# Designing a minibinder for a Nonomuraea carbohydrate binding domain-containing protein

The target is a carbohydrate binding domain-containing protein from Nonomuraea.

Target sequence: MTSTAPKGTTIANWTDNGNNLIAFSRGDKGWVAINNESGTVTQTFTTGLPAGAYPNVACSGTVTVGSSGRATVTVPGKSPVAIHTGSTPQPNDKQATVYYRTGWTTANIHYGINGTWTTVPGVPMETACTGWKKKTITLGSATSFKTVFNNGSGTWDNNNGNDYTLGTGTSTVGIVTPNATNPCGN

Starting binder: DYLEKLREEFEKYLDDEEIVEELYEYFEEYMIERIQKRIYKILKNSDDPEEIKIILKTIYNALKLDENN

The two are predicted to dock like this:
Amino acid sequence: MTSTAPKGTTIANWTDNGNNLIAFSRGDKGWVAINNESGTVTQTFTTGLPAGAYPNVACSGTVTVGSSGRATVTVPGKSPVAIHTGSTPQPNDKQATVYYRTGWTTANIHYGINGTWTTVPGVPMETACTGWKKKTITLGSATSFKTVFNNGSGTWDNNNGNDYTLGTGTSTVGIVTPNATNPCGN
Amino acid sequence: DYLEKLREEFEKYLDDEEIVEELYEYFEEYMIERIQKRIYKILKNSDDPEEIKIILKTIYNALKLDENN
């Protein structure tokens, strides 16, 4: 499975209270605390994660990580807390909202971020208003992406073979009126 | 050698050989001996097999994230 994958996410931000509580990060992607004491521990930890609210995937509750990567966490006795970036978009992840002008009844957006593309035919778009479809895409750290569109029935709009290259925030494909950040309203 | 002591604990409390082997590899690759020792002592300080299973599964899932399924 991982024979050539980078090993290397070193355990970081190790915390050891000298008794029965430990905590550590795995890179900037995950943080775990294990409290094997009988009593509850409340403490501020350096988690190394981007700011955000993360569900505790090991039990219940939510951990709020501040802009410094630190969180004040209450860890019940005999309980773990585990949070990670893989199940929830980061609050500071970049996003793009794409409005696509089309008369198609259905539309899919097939996009690529850093060379990794959706599976054909892409992701269905929502109706935003008459004549417009929309989709919000999470870009992670990327500032641009490529995309094409299709009607799910064999017709593709690939910008004459060049693809569309779009950035963060709101983009409109088709036609834009001046000052419109949302072609369906203001 | 705390890695081998930990392997005994993995085998004792986890039902899945693949998880045991993956967890052993994760501890070998990602954890220095001092951390291995601390985790081992926390496991031995627990008197409830279900607490030990929860601890091991929590650590496994945290370390597995780097493999991106």

Every structure and binding outcome here comes from computation, not experiment.

## Helices 3 and 4 against the target

Q: The starting binder is our first baseline. Its I59 rests on target I34, and its D66 forms a salt bridge with target R26. Is I59->F with D66->Y bad news for binding?

A: Yes, predicted binding falls, so the baseline stays. The binder has no reliable placement. Aromatic bulk or the removed charge could be responsible.

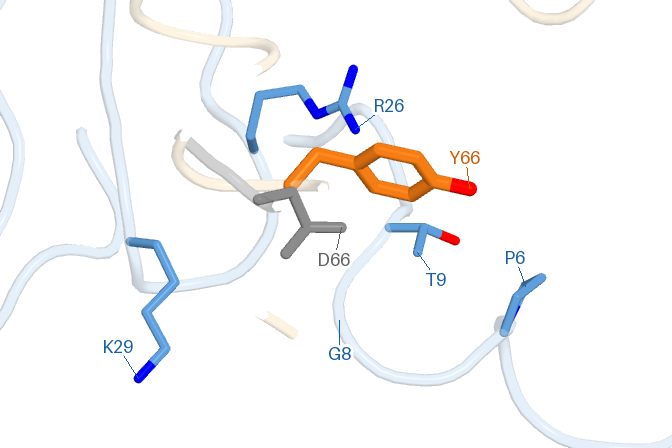
D66->Y near target T9, R26 and K29, with the old side chain gray, the new one orange and target residues blue. The close-ups each come from a single predicted structure, whose polar contacts are dashed; only those that persist from model to model count as bonds in the text.

Q: Binder I35 touches target I11 and W14, while binder I39 touches target I22. Does I35->L with I39->Y damage binding?

A: It does; predicted binding suffers badly, and both are dropped. No dependable bound arrangement emerges. Tyrosine may be too large here, but its effect cannot be separated from leucine's.

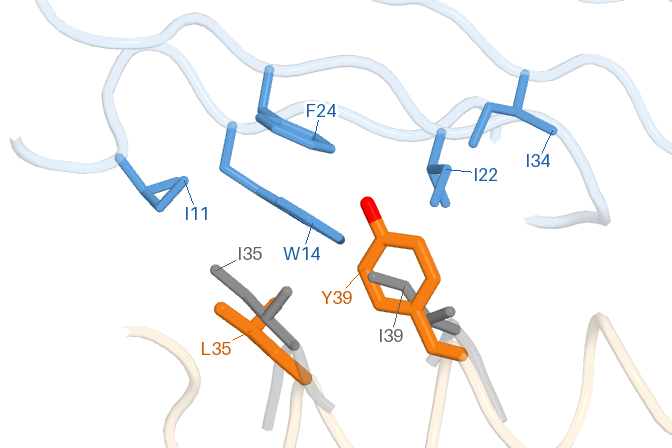
I35->L and I39->Y near target I11, W14 and I22.

Q: Binder A62, in helix 4, touches target V32. If A62->I were the only change, would binding remain the same?

A: No, it is predicted to increase, and this design becomes the baseline. I62 reaches target G30, V32, A82 and H84, although binder I39 and D66 lose their packing against target I22 and R26, respectively. The larger hydrophobic side chain probably fills space that alanine leaves over these strands.

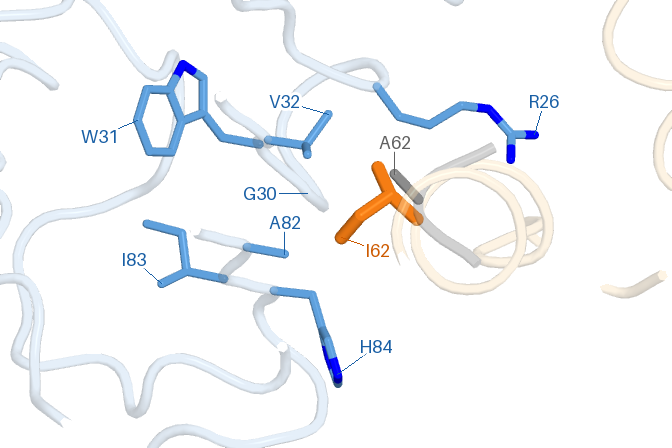
A62->I among target G30, V32, A82 and H84.

Q: Binder I35 now lies against target W14, and binder I54 against target P80. What is the verdict on I35->Q with I54->H: help, hindrance or neither?

A: A predicted help, and both enter the baseline. Each keeps its partner, while H54 adds a hydrogen bond to the backbone of target A58. That bond may contribute, but nearby contacts also shift and neither substitution is tested alone.

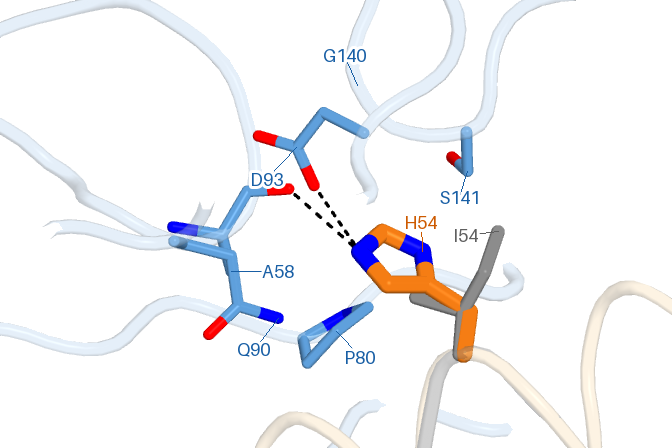
I54->H near target A58 and P80, with the old binder laid onto the new pose.

Q: Binder Q35 touches target W14, and binder I62 covers target G30, V32, A82 and H84. Before I order Q35->I with I62->A, does the pair hurt binding?

A: Yes, predicted binding suffers greatly, so Q35 and I62 stay. I35 still meets target W14, but A62 reaches only target V32. This fits the earlier benefit of filling that space, though position 35 may also contribute.

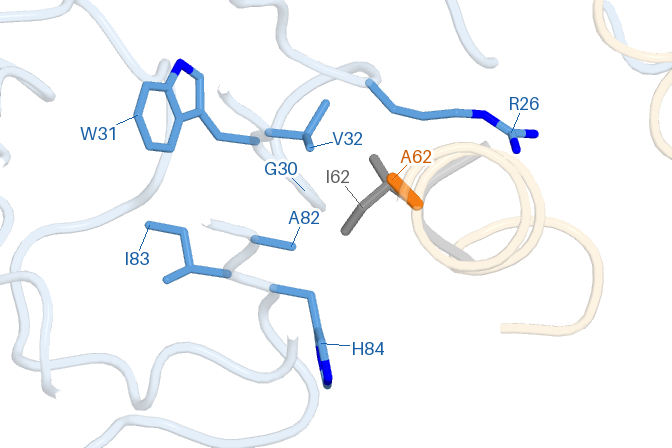
I62->A beside target G30, V32, A82 and H84.

Q: Binder I62 covers that same patch, while binder L65 touches target K29 and hydrogen-bonds through its backbone to target R26. Is I62->K with L65->Q bad news?

A: Yes, very bad news for predicted binding, and neither is kept. The modelled placement becomes uncertain. Lysine plausibly puts a charge on a largely nonpolar patch, and losing leucine may compound the cost.

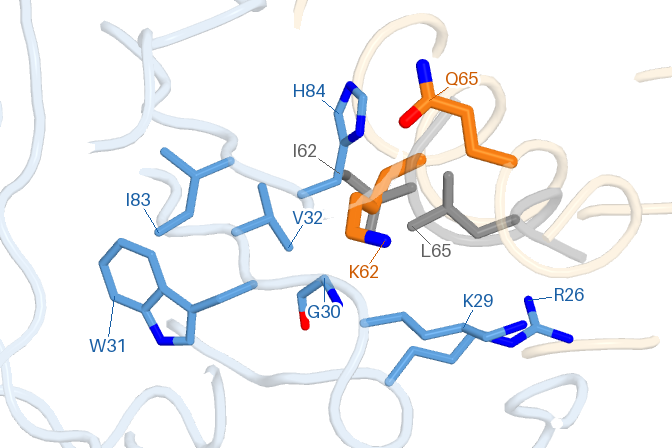
I62->K and L65->Q near target R26, K29, V32 and H84.

## Around target R26 and K78

Q: The backbone of binder L63 hydrogen-bonds to target R26. Does L63->M damage binding?

A: It doesn't; predicted binding is stable, and the baseline keeps L63. M63 preserves the bond and nestles against target I11 and F24, while binder Y30 loses its hydrogen bond to target R26. These changes may offset each other.

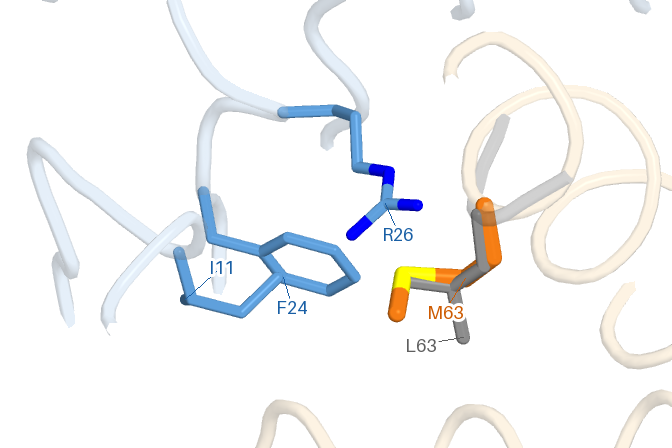
L63->M beside target I11, F24 and R26.

Q: Binder E51 lies against target K78, and binder E67 forms a salt bridge with target R26. With only E51->Y and E67->S changed, would binding remain the same?

A: Yes, it is predicted to stay about level, and neither is adopted. Y51 touches target N36, K78 and S79, hydrogen-bonding to N36 and the N35 backbone. S67 makes no lasting contact, so a gain at one site could mask a loss at the other.

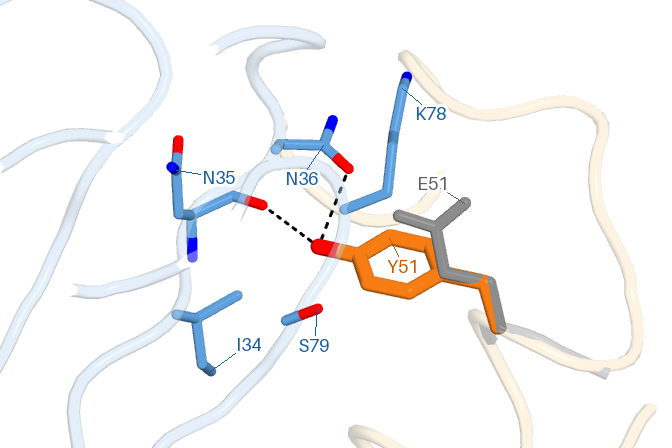
E51->Y near target N35, N36, K78 and S79.

Q: Binder E51 still lies against target K78. Is E51->L a help, a hindrance or neither?

A: A help, by prediction, and L51 joins the baseline. It keeps the contact, and binder N45 regains a hydrogen bond to target N20. Leucine may suit the hydrocarbon stem of target K78, with which glutamate has no salt bridge in the preceding baseline.

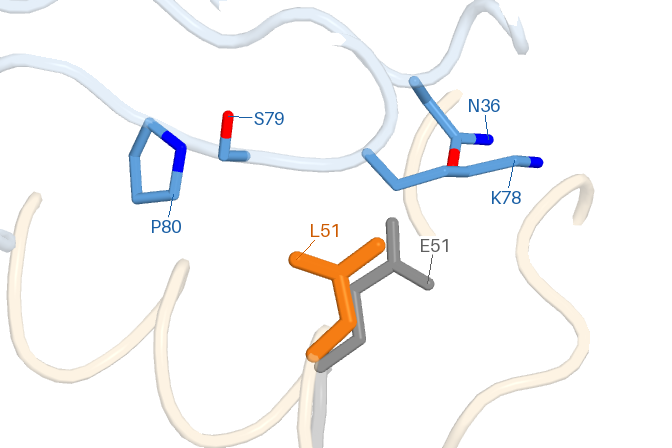
E51->L beside target N36, K78 and P80.

Q: Binder I55 rests on target I34, and binder L63 grazes target I11, F24 and R26. Before I order I55->V with L63->N, does the pair hurt binding?

A: Yes, predicted binding drops sharply, and both are discarded. V55 meets target P80 instead, and N63 hydrogen-bonds to target R26. Binder T58 and I59 lose their contacts with target P80 and I34, respectively. Reduced hydrophobic bulk probably loosens helix 4, though either substitution could dominate.

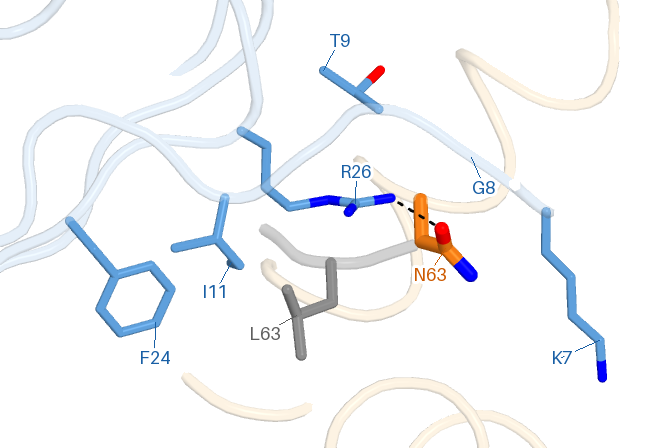
L63->N near target I11, F24 and R26.

## Helix 2 and the binder's C-terminal end

Q: Binder Y30, in helix 2, touches target K7, G8, I11 and R26, hydrogen-bonding to the last. Is Y30->L bad news?

A: No, neither good nor bad for predicted binding, so Y30 stays. L30 retains only the packing against target I11 and R26, suggesting that the ring and its hydrogen bond are dispensable.

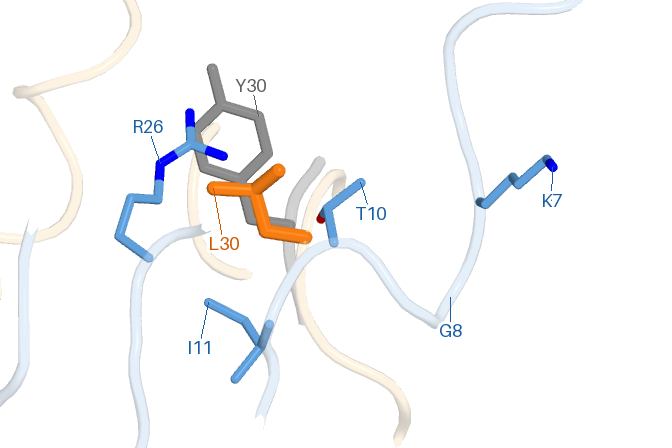
Y30->L near target K7, G8, I11 and R26.

Q: In this baseline, neither binder I19 in helix 2 nor E67 in helix 4 consistently touches the target. Does I19->V with E67->M damage binding?

A: It doesn't; predicted binding improves, and both are carried forward. Neither new residue holds a target contact, although binder I59 now reaches target F24. The contacts do not clearly explain the gain.

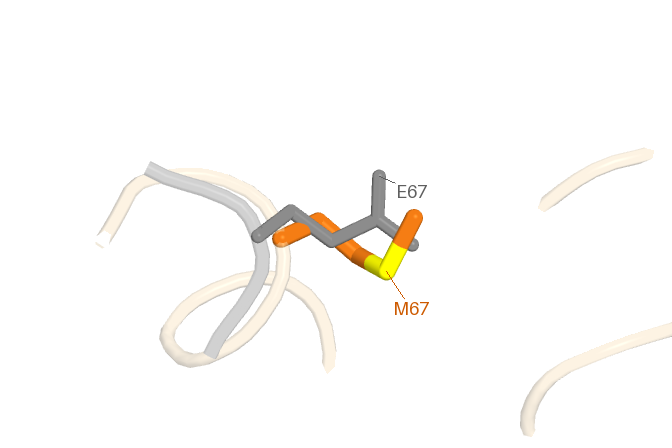
E67->M, with no target residue close enough to draw.

Q: The binder's terminal N69 only brushes target K29. If N69->Q were the sole difference, would binding remain the same?

A: Yes, predicted binding is about the same, and N69 stays. Q69 makes an equally faint contact, so the longer amide side chain seems to add little.

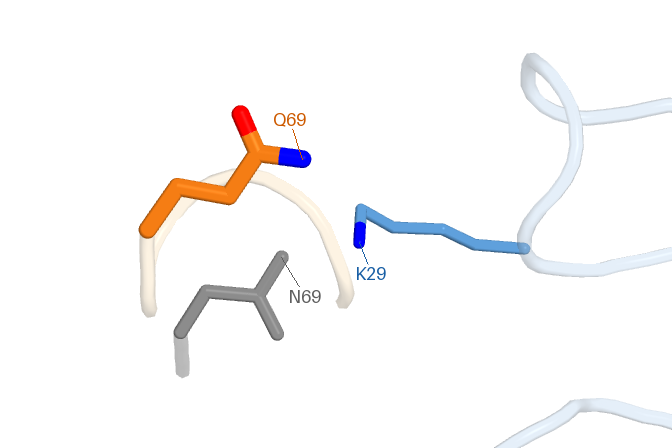
N69->Q near target K29.

Q: Binder N61, in helix 4, has no regular target partner. What is the verdict on N61->F: help, hindrance or neither?

A: Neither, really, in the prediction, and N61 remains. F61 meets target V57 and H84, but binder I62 loses target H84 and binder I59 loses target F24. The ring appears to trade existing contacts for new ones.

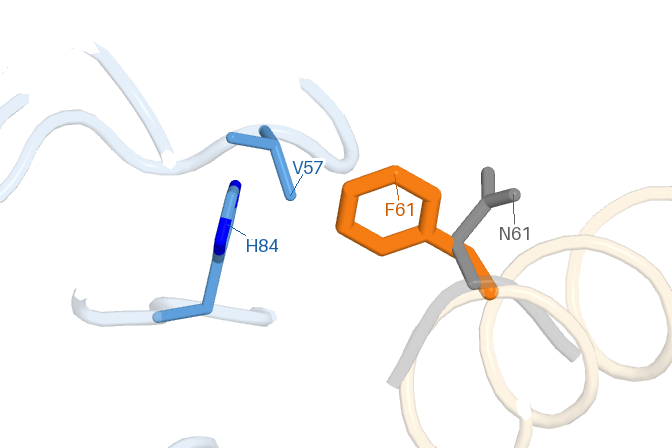
N61->F beside target V57 and H84.

## The loop after helix 3 and the face of helix 4

Q: Binder S46, in a loop, grazes target N36, while binder I59 sits on target F24 and I34. Before I order S46->Y with I59->L, does the pair hurt binding?

A: Yes, predicted binding suffers, and the baseline stands. Y46 touches target N36 and K78 and hydrogen-bonds to the N35 backbone. L59 keeps target F24 but exchanges I34 for V32. Either a bulkier loop or altered helix packing could be the cause.

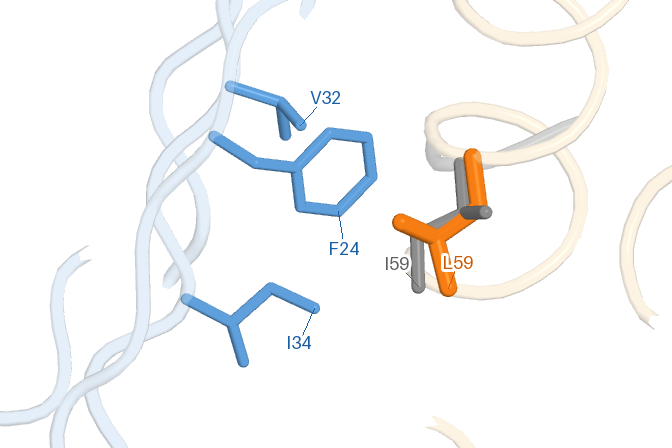
I59->L against target F24, V32 and I34.

Q: Binder S46 again just skims target N36. Is S46->Q alone bad news?

A: Yes, predicted binding declines, so S46 stays. Q46 hydrogen-bonds to target N36, but binder I42 and I59 lose contact with target I22 and F24, respectively. A larger residue here may disturb how the helices sit, which would also fit the tyrosine design.

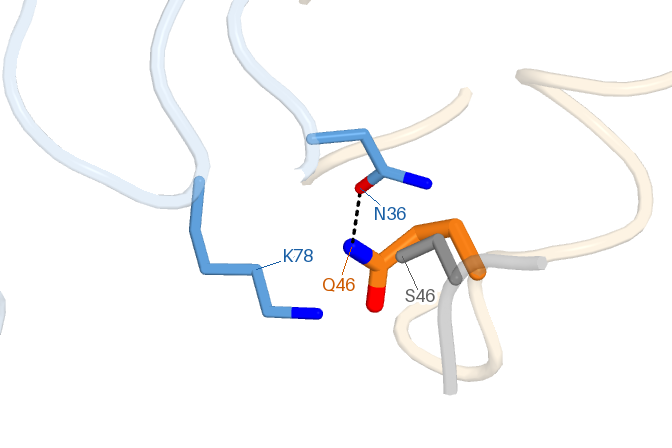
S46->Q near target N36 and K78.

Q: Binder D66, near the end of helix 4, now has no persistent target contact. Does D66->W damage binding?

A: It does; predicted binding suffers, and D66 is retained. W66 leans on target R26, so the contacts alone do not explain the decline. A small acidic residue may suit this basic neighbourhood better than a ring, consistent with the earlier design containing D66->Y.

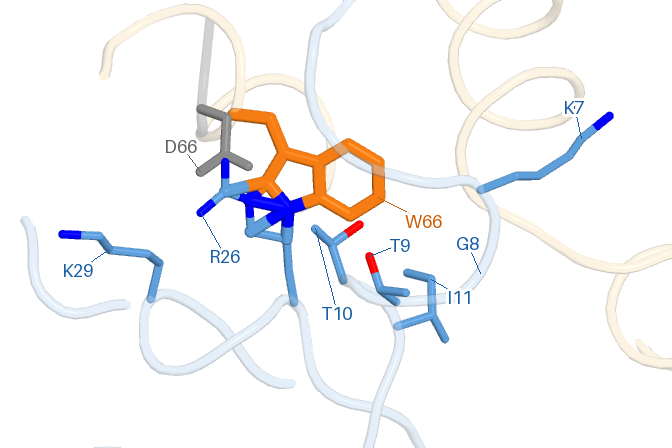
D66->W near target K7, R26 and K29.

## The whole interface

The best design carries I19->V, I35->Q, E51->L, I54->H, A62->I and E67->M. Its interface is confidently modelled, and its predicted binding is far better than the starting binder's.

Final binder: DYLEKLREEFEKYLDDEEVVEELYEYFEEYMIERQQKRIYKILKNSDDPELIKHILKTIYNILKLDMNN

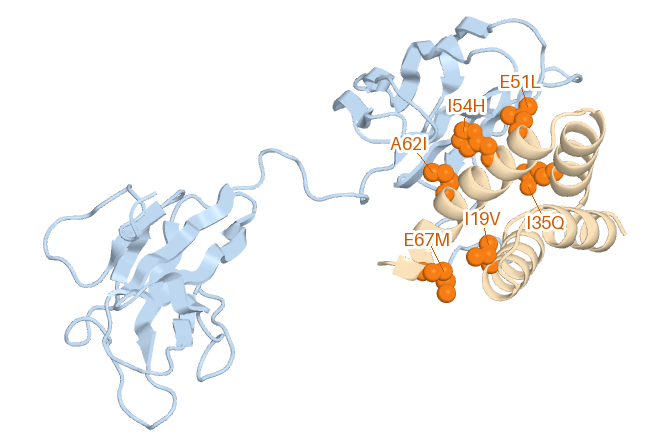
The final complex, with the target pale blue, the binder pale orange and side chains that differ from the start as orange spheres.

The predictions favor a hydrophobic face over the target's strands. Binder M31, I39, I42, I55 and I59 cover target I22, F24 and I34. The clearest individual gains come from aliphatic side chains: binder I62 over the target V32 patch and binder L51 against target K78.

Polar contacts border this face in the model. Binder R38 forms a salt bridge with target D16, and binder N45 hydrogen-bonds to target N20, though neither position is varied. Binder Q35 against target W14 and binder H54 at the target A58 backbone are supported only as a pair, as are binder V19 and M67. Binder position 30 accepts tyrosine or leucine, and position 63 leucine or methionine.

The predictions also favor keeping the binder's small S46 and avoiding aromatics in place of its D66. With less certainty, because the substitutions come in pairs, they discourage charge at binder position 62, a polar residue at 63, a smaller one at 55, and replacing I39 or I59. An added contact is not enough by itself, especially when existing hydrophobic packing is lost along the way.